# Editing a minibinder against a PerC family transcriptional regulator

The starting design was a 70-residue minibinder with three helices, two of which lay against a helical face of its target, a PerC family transcriptional regulator from Enterobacteriaceae. Every structure and binding outcome here was computed, not measured.

Target sequence: MALSRKDTLANYLFFNPHTTITVLTEISDCEDYNSCSGLLSKLIKEGKVVRERKNNVSFYSSAPGYTPVIDNDSLPAKYTQAEIKKVEEEVIRLQERGFWRRASTLLAELSMMQNTAQGVGVVAVWRNSCARSARAKA

Starting binder: PSEFDKALMALITALYIAVRKGLLSNKDYNRVFELAQILGAADENQEDPTPEEEAMFEEAFQILEDAWNQ

Backbone model:
Amino acid sequence: MALSRKDTLANYLFFNPHTTITVLTEISDCEDYNSCSGLLSKLIKEGKVVRERKNNVSFYSSAPGYTPVIDNDSLPAKYTQAEIKKVEEEVIRLQERGFWRRASTLLAELSMMQNTAQGVGVVAVWRNSCARSARAKA
Amino acid sequence: PSEFDKALMALITALYIAVRKGLLSNKDYNRVFELAQILGAADENQEDPTPEEEAMFEEAFQILEDAWNQ
């Protein structure tokens, strides 16, 4: 649900014109220079980014008319993706082992980690289903 | 758990993953969510889905499968 790396780069260049690939590689969390260059090439092909060369150095900016991409369903993340994934995996593991009450309790924690209304809603339904399964076994 | 409960849990889990990955239009999300709520309200002692419930599961899973394969 976060912005793609391509969109992150284009948005950055809107606010920070004339940026070198060295800086862009660092902010984009790309593995290396070539990965970042590939994303920039796609953005240039799509008409979102322009390249200028000065003194044999390439500088990048957003193209005229580019408007930053905003994810309307996304709120600022309070938790990392690793933290969220850890909880998700544990819920699934508890369900597979039949520990429905423990899964339901952990889903309350997962609910607080959601950054969209849709995510909160689905987790609520998920928690109710675990509670239903726990009662059916009693 | 019953076959009904297994199917319901599979549906809810698949819906959650689709939401996490941003795969659903608002229309598709609303429909699958509605179906999950209806199915979740079924008698908790029910073991097998009725034919109507089977159709609801089939519709919901088809929407999710289509979204996943796009």

The binder's first helix laid Met9, Ile12, Leu15 and Tyr16 along a hydrophobic patch around target Val122, Val125 and Trp126, with Tyr29 and Phe33 joining from the second helix. At one end, binder Arg20 paired with target Glu88, and binder Asn26 hydrogen-bonded to target Gln118. At the other, binder Asp5 and Glu44 formed salt bridges with target Arg132 and Arg135.

## Asp5 to Thr, Tyr29 to Gln, Glu44 to Tyr

Modeling suggested that changing aspartate 5 to threonine, tyrosine 29 to glutamine and glutamate 44 to tyrosine greatly loosened binding versus the start. The edits removed the acidic partners of target Arg132 and Arg135, plus a ring resting on target Gln118 and Val122. No reliable pose emerged, and no single edit could be blamed.

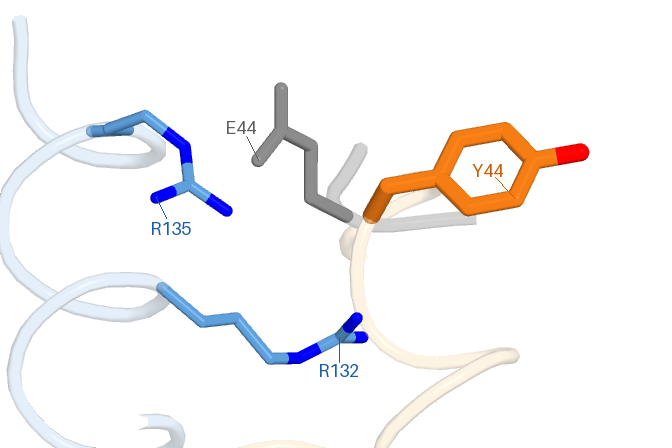
Glutamate 44 to tyrosine on the earlier pose, with the old side chain gray, the new one orange, and target Arg132 and Arg135 blue. Only one of the repeated predictions is pictured each time, with dashes for its possible hydrogen bonds; a bond that most other predictions lack is treated as absent in the text.

## Leu15 to Val

With leucine 15 changed to valine, the variant was expected to roughly equal the start in binding. The shorter hydrophobic side chain still reached target Val122 in a shifted pose, which may explain the tolerance. The start remained the working design.

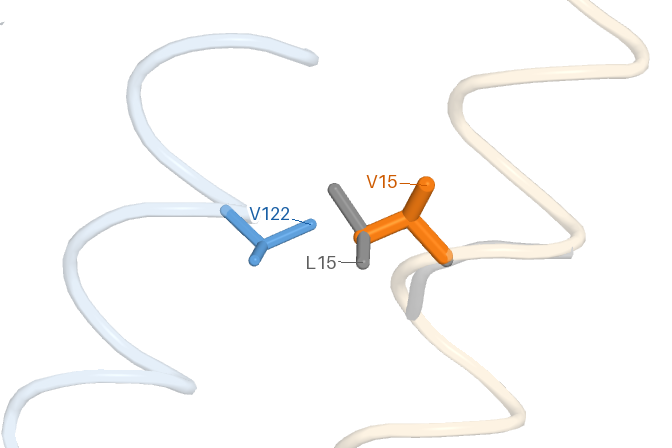
Leucine 15 to valine beside target Val122, with the old binder overlaid on the new pose.

## Asp5 to Asn

Changing aspartate 5 to asparagine was predicted to hold the target more tightly. On the first helix, the salt bridge to target Arg132 became a hydrogen bond, and binder Leu8 replaced Phe4 against that arginine. The neutral amide may have allowed better packing while keeping a polar link. This variant became the working design.

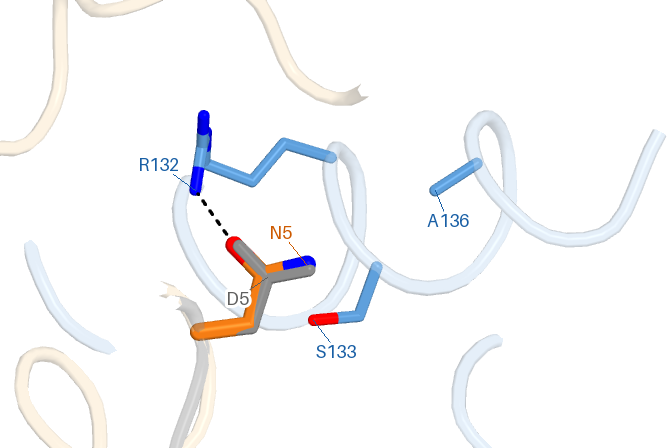
Aspartate 5 to asparagine near target Arg132, Ser133 and Ala136.

## Ile12 to Leu, Asp43 to Asn

Judged against the working design, isoleucine 12 to leucine with aspartate 43 to asparagine diminished predicted binding. Leu12 still met target Val125 and Trp126, but the pose moved, and target Arg132 lost its contacts with binder Asn5, Leu8 and the backbone of loop residue 43. Either edit could have been responsible.

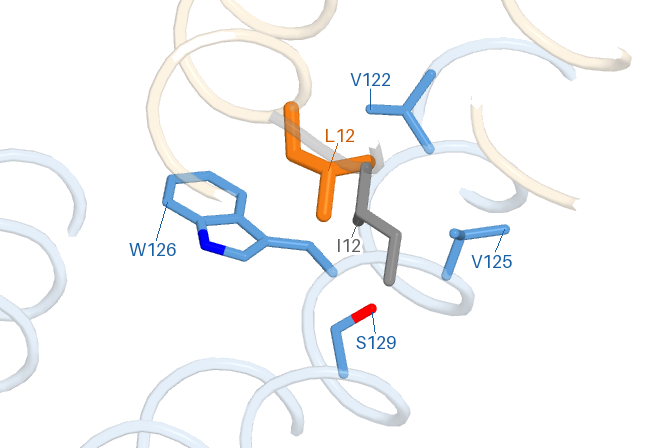
Isoleucine 12 to leucine near target Val125 and Trp126.

## Phe33 to Asn, Trp68 to Asn

Changing phenylalanine 33 to asparagine and tryptophan 68 to asparagine enhanced predicted affinity. Phe33 had rested on target Gly121, Val122 and Val125, which Asn33 only grazed. Position 68, on the third helix, had no lasting target contact in either form.

The binder resettled, losing the Asn5 and Leu8 contacts with target Arg132. In exchange, its Val19 reached target Val122, its Tyr29 hydrogen-bonded to that valine's backbone, and its Leu24 backbone bonded to target Gln118. Less bulk at position 33 may have permitted the move, though neither edit was tested alone. Both were carried forward.

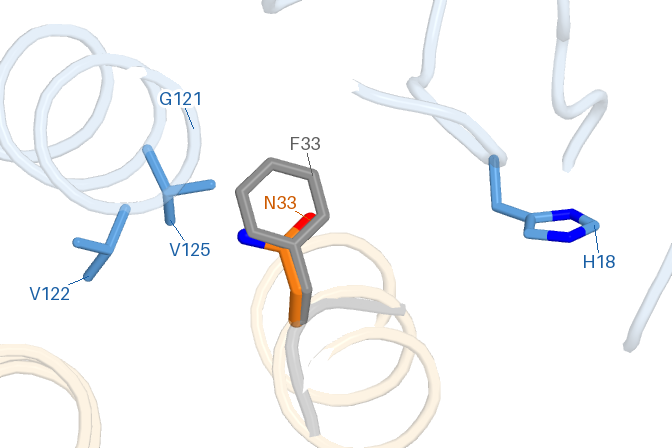
Phenylalanine 33 to asparagine near target Gly121, Val122 and Val125.

## Tyr16 to Lys, Tyr29 to Ile, Ala36 to Val

The model suggested that tyrosine 16 to lysine, tyrosine 29 to isoleucine and alanine 36 to valine together loosened binding sharply. Binder Tyr16 had nestled against target Leu110, Val122, Val123 and Trp126 while hydrogen-bonding to Glu88 and Gln114. Binder Tyr29 had bonded to the target backbone, whereas Ala36 merely brushed target Val125. The variant could not be placed reliably, plausibly because both tyrosines were gone.

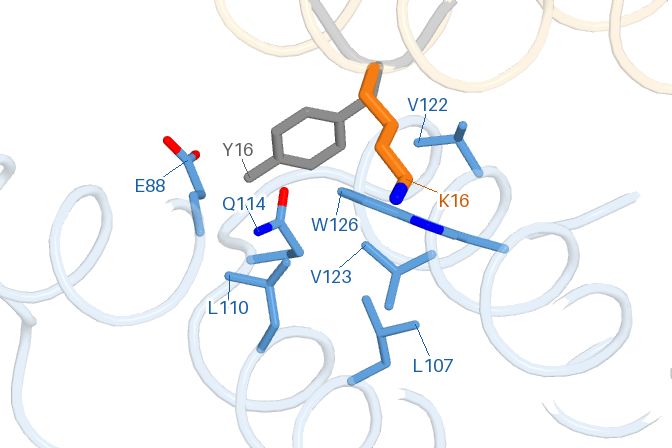
Tyrosine 16 to lysine on the earlier pose, among target Glu88, Leu110 and Trp126.

## Leu8 to Tyr, Ile12 to Trp

Given leucine 8 to tyrosine and isoleucine 12 to tryptophan, binding was expected to fall far short of the working design's. Leu8 had only skimmed target Ser129, but Ile12 already sat against target Val125 and Trp126. Large rings may have crowded this face of the first helix, though no dependable pose was available to check.

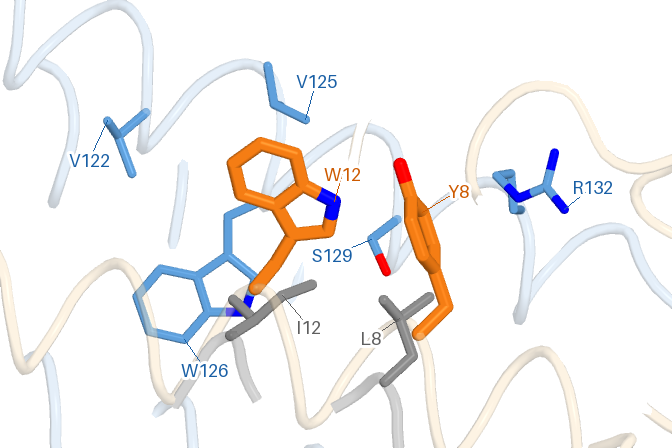
Isoleucine 12 to tryptophan and leucine 8 to tyrosine near target Val125, Trp126 and Ser129.

## Asn26 to Met, Ile38 to Tyr

With asparagine 26 changed to methionine and isoleucine 38 to tyrosine, the target was predicted to be held far more weakly. Methionine cannot reproduce Asn26's hydrogen bond to target Gln118, and tyrosine may have been too bulky where Ile38 met target Phe59. These second-helix edits left the pose uncertain.

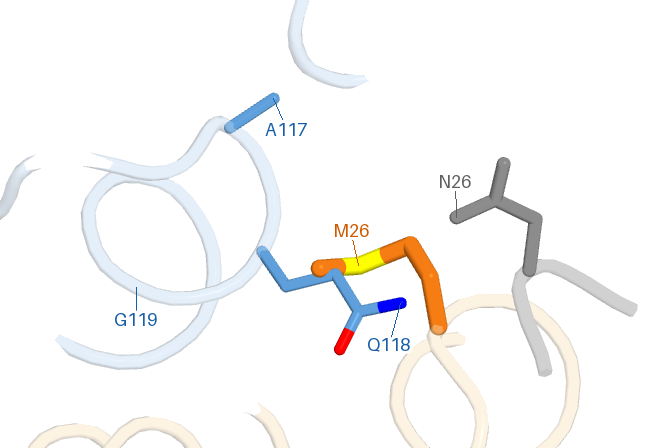
Asparagine 26 to methionine on the earlier pose, beside target Gln118.

## Tyr29 to Val, Asn30 to Asp, Asn33 to Arg

Against the working design, tyrosine 29 to valine, asparagine 30 to aspartate and asparagine 33 to arginine gave much poorer computed binding. Asp30 gained a hydrogen bond to target Gln118, and Arg33 lay more fully on target Gly121, Val122 and Val125. However, Val29 lacked tyrosine's hydrogen bonds to the target backbone, and binder Val19 and Leu24 lost their hold as the pose shifted. Those losses apparently outweighed the gains.

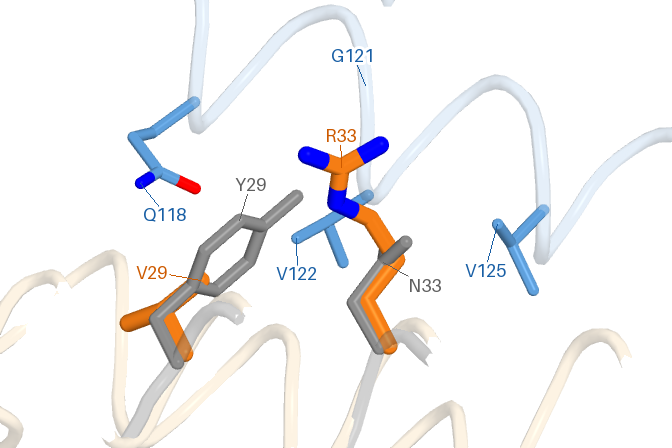
Tyrosine 29 to valine and asparagine 33 to arginine near target Gln118, Val122 and Val125.

## Ile12 to Lys, Gln37 to Thr

Changing isoleucine 12 to lysine and glutamine 37 to threonine greatly reduced predicted affinity. No convincing pose was found. Lysine would bring a charge against hydrophobic target Val125 and Trp126. Threonine was probably too short to replace binder Gln37, which had hydrogen-bonded to target Thr20 and touched Thr19, Val23 and Val125.

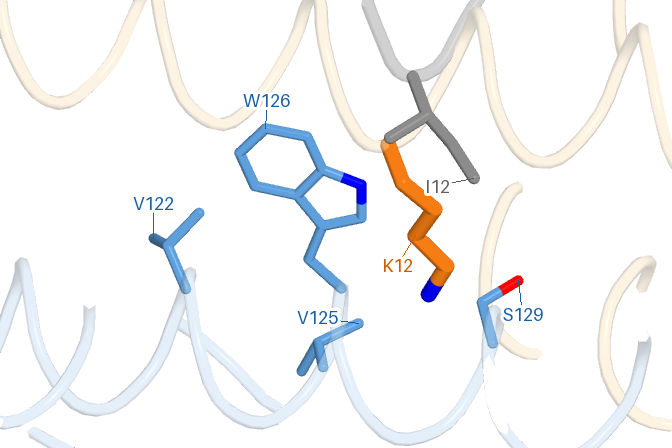
Isoleucine 12 to lysine near target Val125 and Trp126.

## Tyr16 to Met, Asp43 to Asn

Modeling suggested that tyrosine 16 to methionine with aspartate 43 to asparagine loosened binding severely. Binder Asp43 had only grazed target Arg132, making Tyr16 the likelier loss, although no trustworthy pose emerged. Methionine is hydrophobic but offers neither a ring nor a hydroxyl for target Glu88 and Gln114.

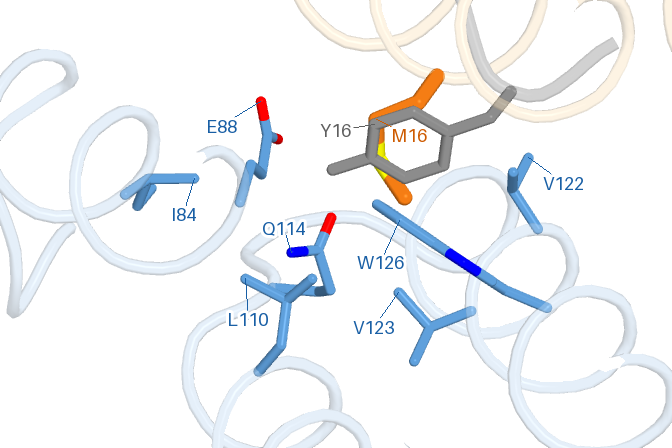
Tyrosine 16 to methionine among target Glu88, Gln114 and Trp126.

## Pro1 to Gln, Glu3 to Arg, Leu15 to Phe

Given proline 1 to glutamine, glutamate 3 to arginine and leucine 15 to phenylalanine, the variant was expected to surpass the working design in binding. Where Pro1 had made no lasting contact, Gln1 lay on target Trp100 and hydrogen-bonded to Ser133. Binder position 3 stayed unengaged, and Phe15 kept leucine's contact with target Val122.

Binder Asn5 and Leu8 also regained target Arg132, while Tyr29 lost its bond to the backbone of target Val122. The credit could not be divided, and all three edits were carried forward.

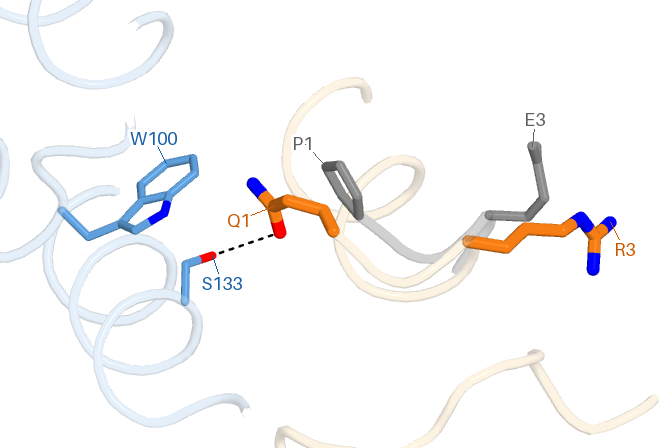
Proline 1 to glutamine and glutamate 3 to arginine, with target Trp100 and Ser133.

## Met9 to His

Changing methionine 9 to histidine was predicted to weaken the hold on the target. Met9 had reached from the first helix to target Gln95, Trp126 and Ser129. Histidine kept Ser129, touched target Trp100 and Cys130 and hydrogen-bonded to Ser133, but left Gln95 and Trp126. The new contacts seemingly could not replace methionine's flexible, hydrophobic reach.

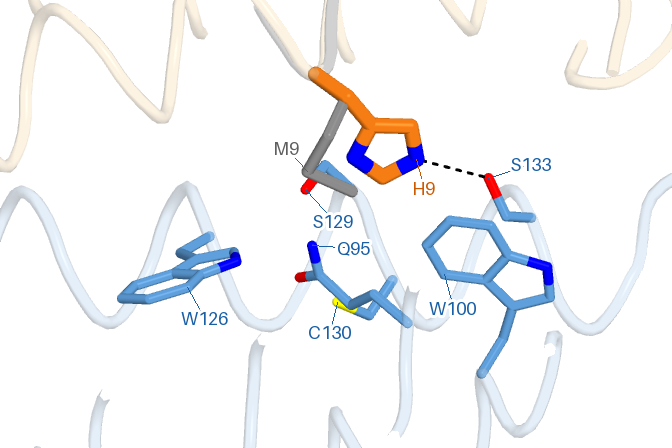
Methionine 9 to histidine among target Trp100, Trp126 and Ser133.

## Met9 to Ala

Judged against the working design, methionine 9 to alanine diminished modeled binding. Alanine scarcely reached target Ser129 and, like histidine, gave up Gln95 and Trp126, again suggesting that this packing mattered. Farther away, binder Glu34 lost its salt bridge to target Lys54.

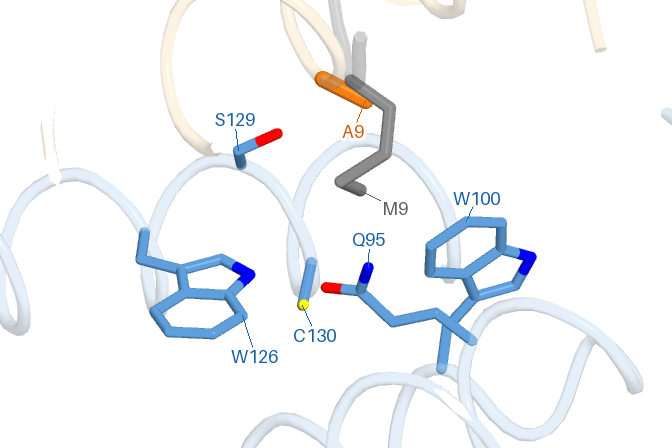
Methionine 9 to alanine near target Gln95, Trp126 and Ser129.

## Gly40 to Trp

The glycine 40 to tryptophan edit sharply reduced predicted affinity. This second-helix position kept its backbone hydrogen bond to target Arg132, and the ring added packing there and a hydrogen bond to target Ser129. Yet the pose shifted, parting binder Gln1 from target Ser133, and binder Asn5 and Leu8 from Arg132. The added bulk probably displaced more useful contacts than it made.

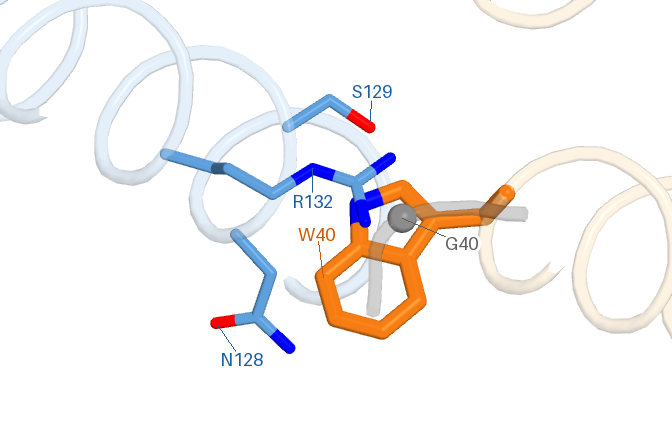
Glycine 40 to tryptophan beside target Asn128, Ser129 and Arg132.

## Ile12 to Ala, Ile38 to Glu

The modeled complex suggested that isoleucine 12 to alanine with isoleucine 38 to glutamate left binding about unchanged. Ala12 still touched target Val125 and Trp126. Glu38 kept target Phe59 and traded contacts with Asn55 and Val57 for a salt bridge to Lys54. The edits may each have been harmless or may have offset each other, and neither was kept.

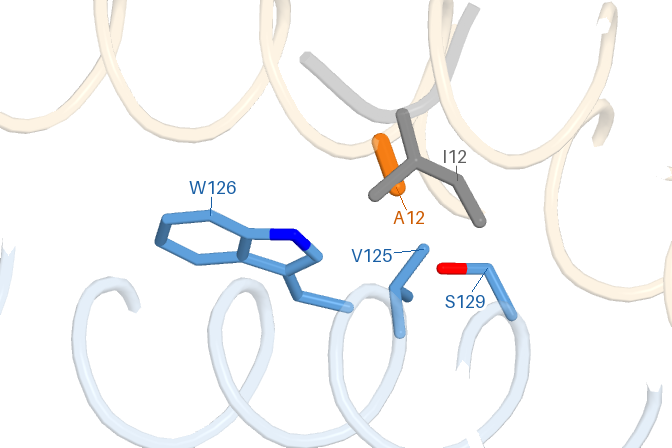
Isoleucine 12 to alanine near target Val125, Trp126 and Ser129.

## Asn5 to Ser, Tyr29 to Ile, Glu34 to Arg

With asparagine 5 changed to serine, tyrosine 29 to isoleucine and glutamate 34 to arginine, binding was expected to fall far below the working design's. Ser5 preserved the hydrogen bond to target Arg132. Ile29 hardly reached target Gln118, which also lost its bonds to binder Leu24 and Asn26 in a shifted pose. Arg34 gave up glutamate's contacts with target Lys54 and Phe59, perhaps repelled by the lysine.

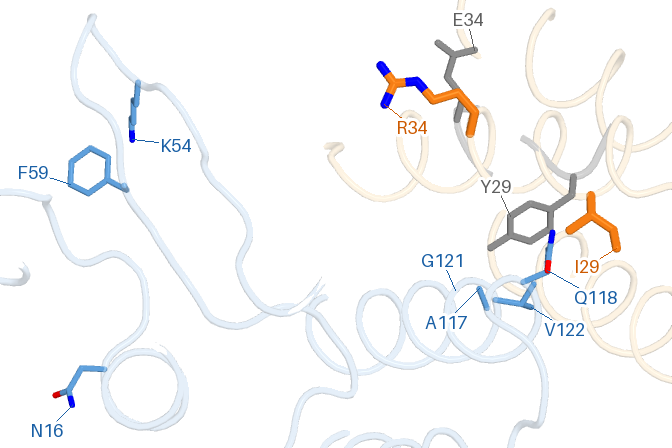
Glutamate 34 to arginine and tyrosine 29 to isoleucine near target Lys54, Phe59 and Gln118.

## The best design and what the target wants

The best design combined proline 1 to glutamine, glutamate 3 to arginine, aspartate 5 to asparagine, leucine 15 to phenylalanine, phenylalanine 33 to asparagine and tryptophan 68 to asparagine. It was predicted to bind far better than the start, with a confidently modeled interface.

Final binder: QSRFNKALMALITAFYIAVRKGLLSNKDYNRVNELAQILGAADENQEDPTPEEEAMFEEAFQILEDANNQ

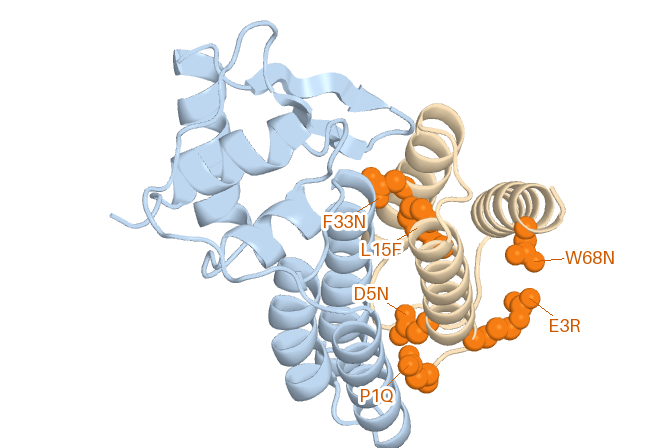
The final complex, with the target pale blue, the binder pale orange and side chains that differ from the start as orange spheres.

The predictions favor a first helix that covers target Val122, Val125 and Trp126 with methionine at binder position 9, a compact nonpolar residue at 12, a hydrophobic one at 15 and tyrosine at 16. Around that core, they favor polar partners: binder Asn26 and Tyr29 for target Gln118, Gln37 for target Thr20, Gln1 for target Ser133, Glu34 for target Lys54, and asparagine over aspartate at 5 for target Arg132. Binder position 33 appears not to need a ring.

Single edits argue against histidine or alanine at binder position 9 and tryptophan at 40. With less certainty, combined edits argue against replacing Tyr16 or Tyr29, or putting a charge or large ring at 12. The predictions also favor judging a new contact by what it costs across the rest of the interface.